# Tuning a minibinder against a MarR family regulator

The target is a MarR family winged helix-turn-helix transcriptional regulator from Actinomycetes.

Target sequence: MTNAQEQAWGAVYRFTAMTNARLDGALRAESGMSLAEHELLATLDAHGGTARMGELARAMMFSKSGTTRLVAKLEEQNGWVARTLRPSDRRATWAELTPLGRKALATSRPVYRAAVAAVFGGHLPDTGLTRMAGDLEHVIAANGWSADPGTCPDSFAAPGS

Starting binder, 74 residues: MFTDEDFEYIKELIEDVLKDDDDFSFDDFDFDDPQFRRFLYALLEFLRSNPGLSPEDRKRIVRYSLSRYYYMFL

The two are predicted to dock like this:
Amino acid sequence: MTNAQEQAWGAVYRFTAMTNARLDGALRAESGMSLAEHELLATLDAHGGTARMGELARAMMFSKSGTTRLVAKLEEQNGWVARTLRPSDRRATWAELTPLGRKALATSRPVYRAAVAAVFGGHLPDTGLTRMAGDLEHVIAANGWSADPGTCPDSFAAPGS
Amino acid sequence: MFTDEDFEYIKELIEDVLKDDDDFSFDDFDFDDPQFRRFLYALLEFLRSNPGLSPEDRKRIVRYSLSRYYYMFL
């Protein structure tokens, strides 16, 4: 690892960690949900409003047990998600975004987007933002990583710790 | 690993952050579990490497990091 690679990775890692903490704080204060809850609703929406529990866990990068607990919480406490069996796939549990969940997501998305915008805060010109995005996307593409909308459509949460 | 003082410091910080949290309690986390202790070490190193963080941003980082750990590993 070169000194430049170390500095670049450290900057990206710190930026992502600090930004996600700000997003979580803003969502809790202004929309009544955590970043994890927002991301689950947004991920369901990106899958057409429904997904198998295993697919949801993979997209969220959560354990199956963690995903089950979060889905159960959102179903039981908020009614934002419902768990269902489909006639065509009775062996799999599906998570479904409810009308209340769609309404909650419609409320939280502008909060999420405003918090991202506040982090950038006019600290970089648009040309700088475009260059940063292009450079990161170039490295992503060079590694063969997918830009699949189902993996994290509204946020790009870094793995924890 | 980290010192007993480091461990007690981060444990107290987490307890303070979670005392008013609606989603998680201190007891949701096993402070004797080796994997969780490695996570705590990494979190403490991050906070110490960023001394300019406001007290509020420190709390937000701790809370969000615990949320990620909870859903990824527990």
């Amino acid at each position: 690892m070169t000194n430049a690679q170390e500095q670049a990775w450290g900057a990206v890692y710190r930026f992502t960690a600090m930004t996600n903490a700000r997003l979580d704080g803003a969502l809790r204060a202004e929309s009544g949900m955590s970043l994890a809850e927002h991301e689950l609703l947004a991920t369901l929406d990106a899958h057409g409003g429904t997904a198998r529990m295993g697919e949801l866990a993979r997209a969220m990068m959560f354990s199956k047990s963690g995903t089950t607990r979060l889905v159960a919480k959102l179903e039981e406490q908020n009614g934002w998600v419902a768990r269902t069996l489909r006639p065509s796939d009775r062996r799999a549990t599906w998570a479904e975004l409810t009308p209340l969940g769609r309404k909650a997501l419609a409320t939280s998305r502008p909060v999420y987007r405003a918090a991202v915008a506040a982090v950038f805060g006019g600290h970089l010109p648009d040309t700088g933002l475009t260059r940063m995005a292009g450079d990161l996307e170039h490295v992503i593409a060079a590694n063969g990583w997918s830009a699949d909308p189902g993996t994290c459509p509204d946020s790009f949460a870094a793995p924890g710790s | 690993m980290f010192t007993d003082e480091d461990f007690e410091y981060i444990k107290e910080l987490i307890e303070d952050v979670l005392k008013d949290d609606d989603d998680f309690s201190f007891d949701d986390f096993d402070f004797d579990d080796p994997q969780f202790r490695r996570f705590l070490y990494a979190l403490l190193e991050f906070l110490r490497s960023n001394p300019g963080l406001s007290p509020e941003d420190r709390k937000r980082i701790v809370r969000y990091s615990l949320s990620r750990y909870y859903y990824m590993f527990l």

The target's site is mostly helical. It includes a stretch from Tyr13 to Arg28, a patch around Ala36, and a loop from Met61 to Ser63 leading into the helix that carries Arg69. All structures and changes in binding here are predictions, not measurements.

Every replacement is in the binder. Each mutant is built from and compared with the working design, the best so far.

## 1. Positions 68 and 71

Arginine 68 rests on target Phe62, while tyrosine 71 contacts target Ala36, Phe62, Gly66 and Leu70 and hydrogen-bonds with Ser63. What follows from changing arginine 68 to isoleucine and tyrosine 71 to valine?

Computed binding falls sharply, and no reliable pose emerges. Valine probably cannot fill the ring's space, though either replacement could be responsible.

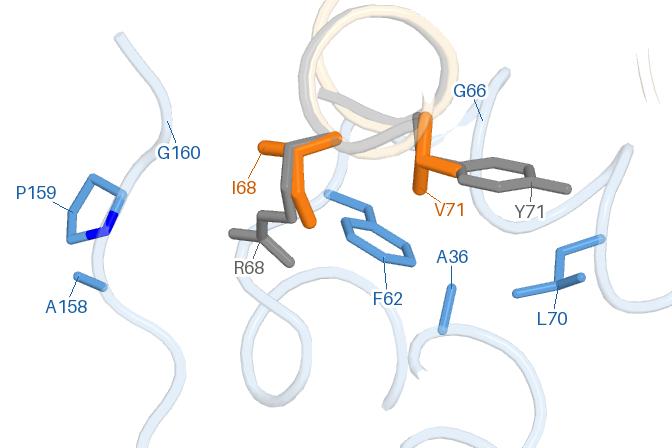
Tyrosine 71 to valine and arginine 68 to isoleucine, overlaid on the earlier pose near target Ala36, Phe62 and Leu70, with old side chains gray, new ones orange and target residues blue. In every panel, a dashed line is a polar contact in that particular model; some don't hold up in repeat predictions, and the text doesn't count them.

## 2. Positions 39 and 57

Phenylalanine 39 has no steady target contact; aspartate 57 forms a salt bridge with target Arg22. What if we change phenylalanine 39 to serine and aspartate 57 to tyrosine?

The modelled interaction gets far weaker, with no dependable placement. Losing the charge pair may be the cause, but serine could also unsettle the binder's fold.

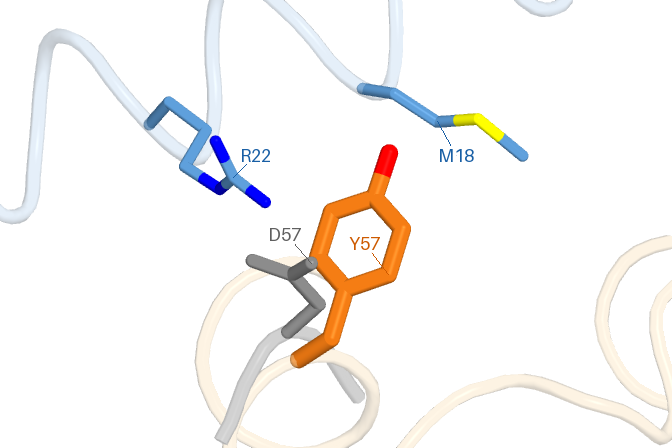
Aspartate 57 to tyrosine, overlaid on the earlier pose near target Met18 and Arg22.

## 3. Position 60

Arginine 60 lies against target Ala21 and the like-charged Arg22. What does arginine 60 to lysine do?

Computed binding holds about steady. Lysine keeps the Ala21 contact and leaves Arg22, perhaps trading lost packing for less repulsion.

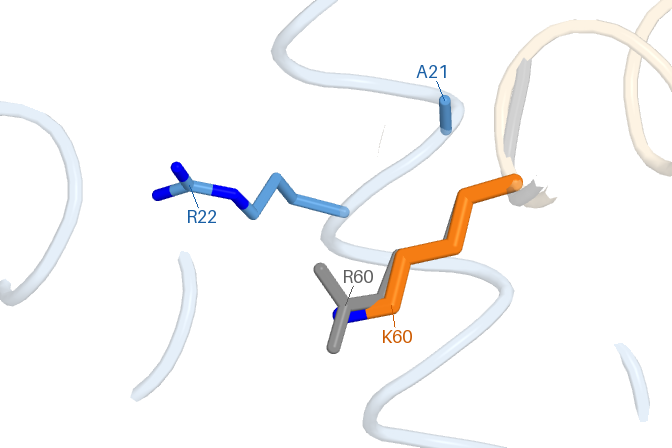
Arginine 60 to lysine, with target Ala21 and Arg22.

## 4. Position 63

Arginine 63 touches target Arg28, another positive residue. How does arginine 63 to glutamate fare?

It is predicted to diminish binding. Glutamate forms no bridge with Arg28 and sits near target Asp24, apparently exchanging one repulsion for another. Binder Tyr64 also loses target Ala21.

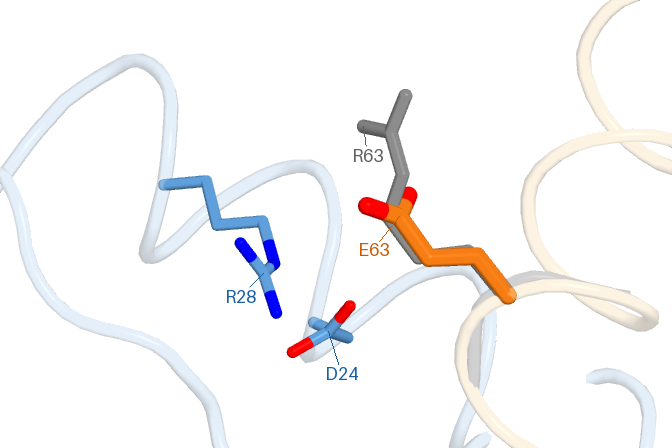
Arginine 63 to glutamate, with target Asp24 and Arg28.

## 5. Positions 68 and 72

Arginine 68 contacts target Phe62, and methionine 72 grazes the target's Met61–Ser63 loop. What comes of arginine 68 to valine with methionine 72 to leucine?

Computed binding goes down steeply. Leucine gains Phe62 and a backbone hydrogen bond to Ser63, while valine makes no lasting contact. Branching near the backbone makes valine a poor helix former, which may contribute.

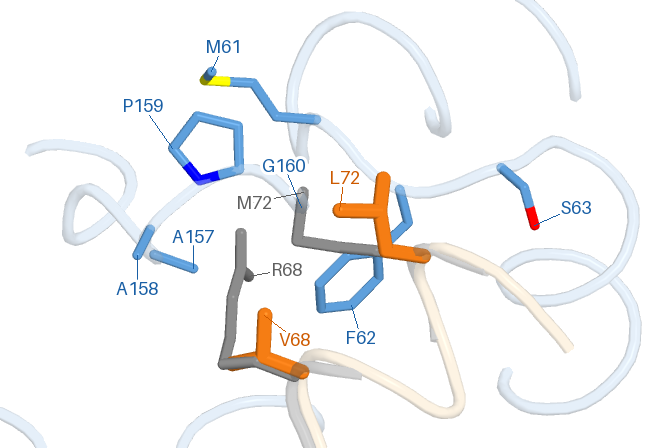
Methionine 72 to leucine and arginine 68 to valine, with target Met61, Phe62 and Ser63.

## 6. Position 74

The backbone of the terminal leucine hydrogen-bonds to target Ser65 and Arg69. What is the effect of leucine 74 to tryptophan?

The mutant is predicted to bind more weakly. The ring leans on Arg69, but the backbones of both residue 74 and binder Tyr70 lose their bonds to that arginine. Those bonds seem worth more than the packing.

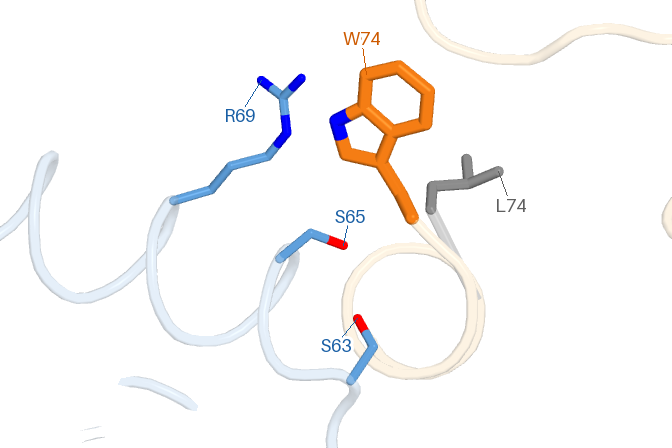
Leucine 74 to tryptophan, with target Ser63, Ser65 and Arg69.

## 7. Positions 42 and 57

Alanine 42 makes no consistent target contact, and aspartate 57 pairs with target Arg22. What about alanine 42 to phenylalanine plus aspartate 57 to threonine?

The pair is expected to hurt badly, and the pose becomes uncertain. Threonine cannot make the salt bridge, and phenylalanine may crowd its surroundings.

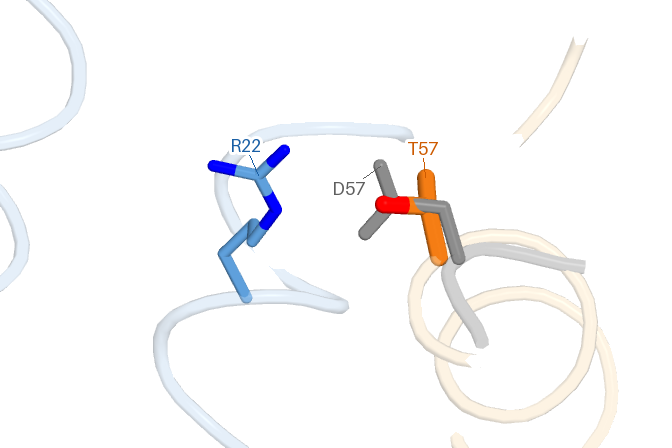
Aspartate 57 to threonine, overlaid on the earlier pose near target Arg22.

## 8. Positions 61 and 72

Isoleucine 61 sits on target Ala21; methionine 72 only brushes the target loop. What happens with isoleucine 61 to valine and methionine 72 to arginine?

Computed binding goes up. Valine touches target Met18 as well as Ala21, and residue 72 forms a backbone-to-backbone hydrogen bond with target Ser63. Either may help, and both enter the working design.

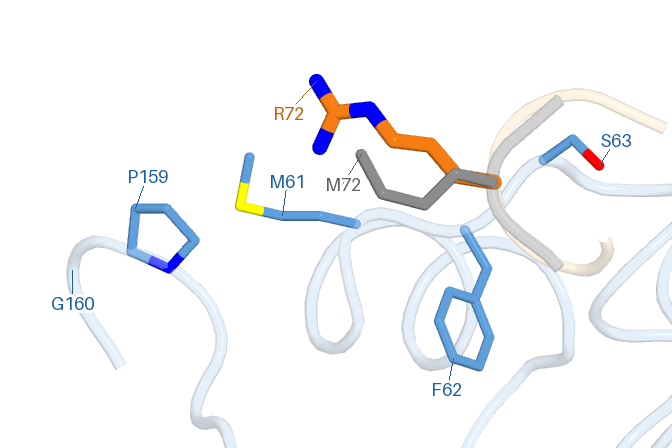
Methionine 72 to arginine, with target Met61, Phe62 and Ser63.

## 9. Position 49

Serine 49, in the second helix, has no regular partner on the target. Does serine 49 to alanine matter?

The modelled interaction is essentially unchanged. Alanine finds no partner either, which probably explains why. Serine stays.

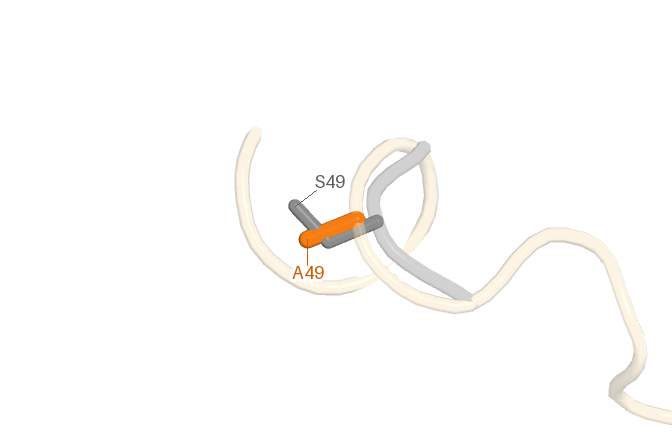
Serine 49 to alanine, with no target residue close enough to draw.

## 10. Positions 57 and 70

Aspartate 57 now contacts target Met18 besides Arg22, and tyrosine 70 packs and hydrogen-bonds with target Arg69. What results from aspartate 57 to tyrosine and tyrosine 70 to phenylalanine?

Computed binding plunges, leaving no trustworthy pose. A charge and a hydroxyl that each served an arginine vanish together, so their shares are unclear.

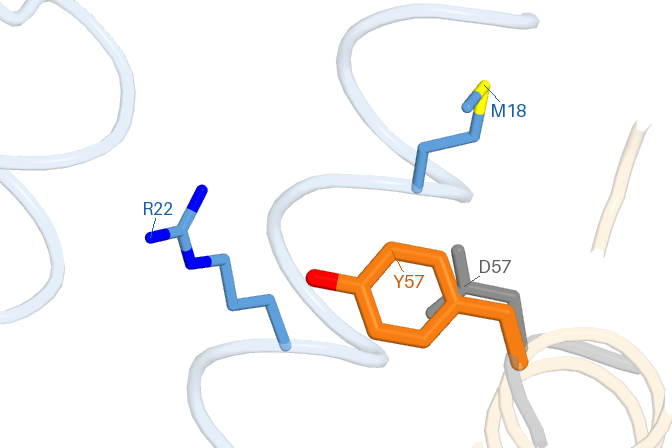
Aspartate 57 to tyrosine, with target Met18 and Arg22.

## 11. Positions 65 and 72

Binder serine 65 has no steady target contact, while arginine 72 bonds to the backbone of target Ser63. Where do serine 65 to asparagine and arginine 72 to methionine lead?

The modelled interaction gets weaker. Asparagine adds no contact, and methionine again only skims the loop. This suggests that arginine 72 contributes, without isolating it.

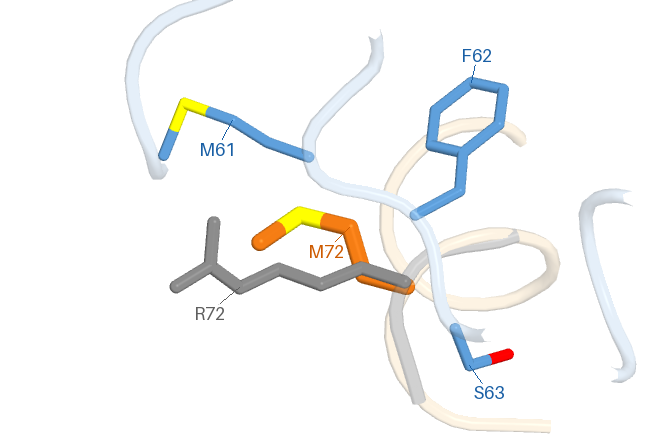
Arginine 72 to methionine, with target Met61, Phe62 and Ser63.

## 12. Positions 57 and 74

Aspartate 57 meets target Met18 and Arg22; leucine 74 bonds to target Ser65 and Arg69. What if we change aspartate 57 to tryptophan and leucine 74 to histidine?

The mutant is predicted to bind far more weakly and cannot be placed with confidence. The missing salt bridge is again a suspect, though histidine may disturb the terminal bonds.

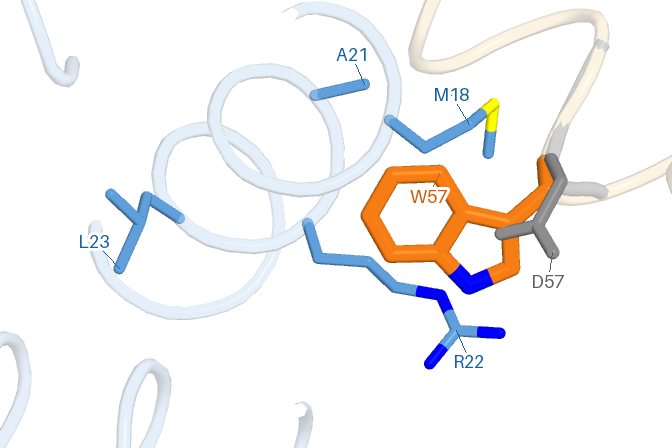
Aspartate 57 to tryptophan, overlaid on the earlier pose near target Met18, Ala21 and Arg22.

## 13. Position 68

Arginine 68 touches target Phe62 and now hydrogen-bonds to the backbone of target Met60. What does arginine 68 to glutamine bring?

It is predicted to boost binding, and glutamine joins the working design. It scarcely reaches target Ala36 and Phe62, but binder Arg72 now settles on Phe62. The shorter, helix-friendly side chain may make room for this neighbor.

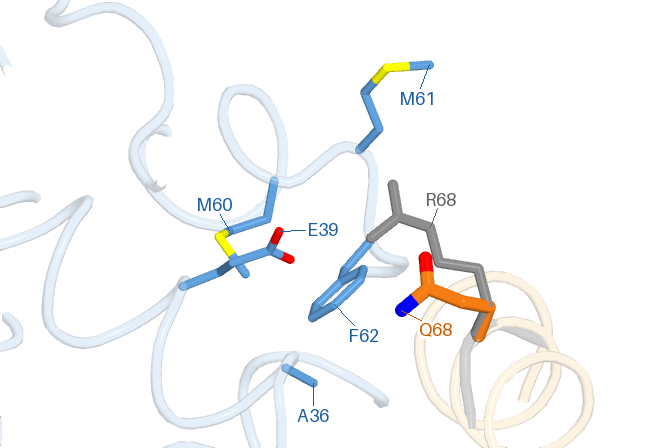
Arginine 68 to glutamine, with target Ala36, Met60 and Phe62.

## 14. Position 57

Aspartate 57 still pairs with target Arg22. What does aspartate 57 to tyrosine do alone?

Computed binding goes down sharply. Tyrosine packs against target Met18 and bonds to its backbone, but the salt bridge is gone, as is another between binder Asp21 and target Arg28. This replacement alone is thus enough for a large predicted loss, probably because Arg22 needs a negative partner.

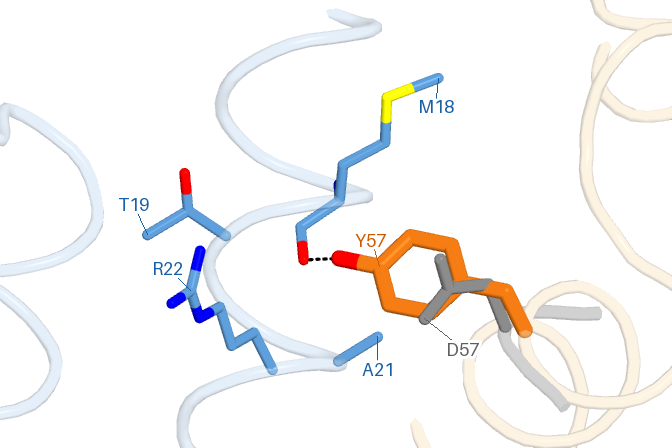
Aspartate 57 to tyrosine, with target Met18, Ala21 and Arg22.

## 15. Positions 21 and 68

Aspartate 21, in a loop, bridges to target Arg28; glutamine 68 lightly touches target Ala36 and Phe62. How do aspartate 21 to serine and glutamine 68 to arginine compare?

Computed binding stays about level, and neither is kept. Neither new residue holds a contact, and binder Asp23 loses its bridge to target Lys73. The contacts do not explain this tolerance, which also tempers the case for glutamine 68.

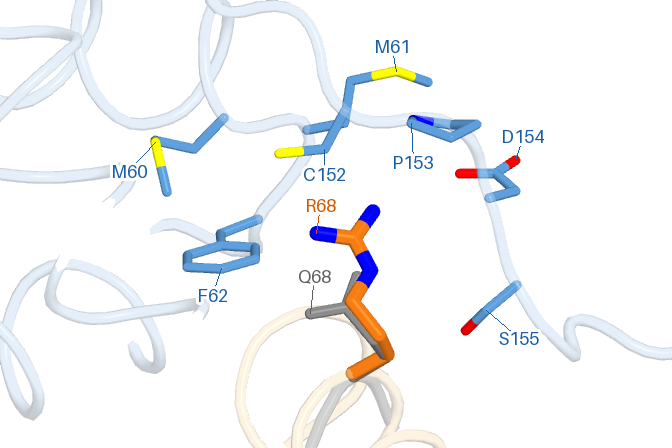
Glutamine 68 to arginine, with target Met60, Met61 and Phe62.

## 16. Positions 61 and 72

Valine 61 rests on target Ala21, and arginine 72 on target Met61 and Phe62. What follows from valine 61 to tryptophan with arginine 72 to leucine?

Together they are expected to hurt. Tryptophan spreads over target Ala17, Met18 and Ala21, leucine keeps only Phe62, and binder Leu74 loses its bond to target Ser65. The large ring may displace its neighbors, though leucine could share the blame.

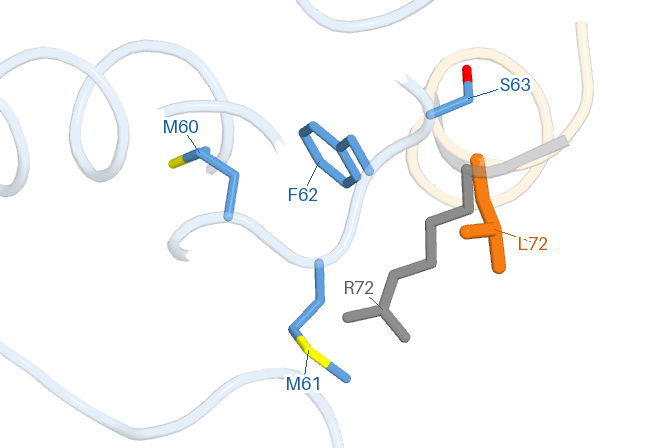
Arginine 72 to leucine, with target Met61, Phe62 and Ser63.

## What the target wants

The best design is mutant 13, carrying isoleucine 61 to valine, methionine 72 to arginine and arginine 68 to glutamine.

Final sequence: MFTDEDFEYIKELIEDVLKDDDDFSFDDFDFDDPQFRRFLYALLEFLRSNPGLSPEDRKRVVRYSLSQYYYRFL

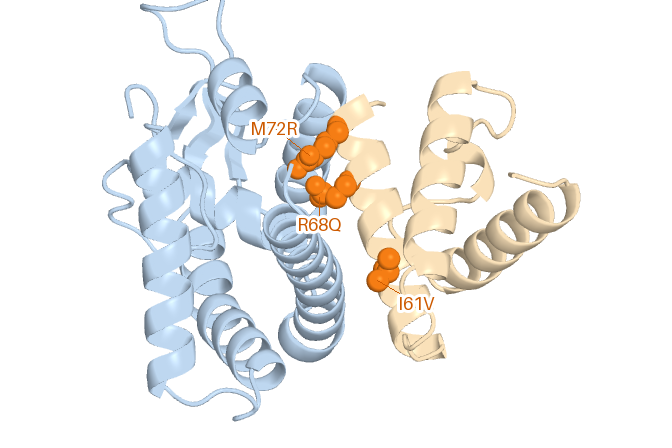
The final complex, with the target pale blue, the binder pale orange and the changed side chains as orange spheres.

The predictions most clearly favor aspartate at binder position 57, opposite target Arg22: every mutant lacking it has far weaker computed binding. Binder Asp21 and Asp23 also meet positive target residues, although Asp21 appears dispensable.

Aromatic side chains carry much of the modelled packing: binder Phe46 on target Tyr13, Arg14, Ala17 and Met18, Tyr64 around target Ala21 and Leu35, Tyr70 on target Arg69, and Tyr71 between target Ala36, Phe62 and Leu70. None was replaced alone, so their importance is inferred largely from contacts.

The predictions also favor valine at 61 together with arginine at 72, and, less firmly, glutamine at 68. Position 60 accepts arginine or lysine, and the backbone at 74 is best left free to bond with target Ser65 and Arg69. They disfavor glutamate at 63 and tryptophan at 74 and, on evidence from paired replacements only, tryptophan at 61 and valine or isoleucine at 68.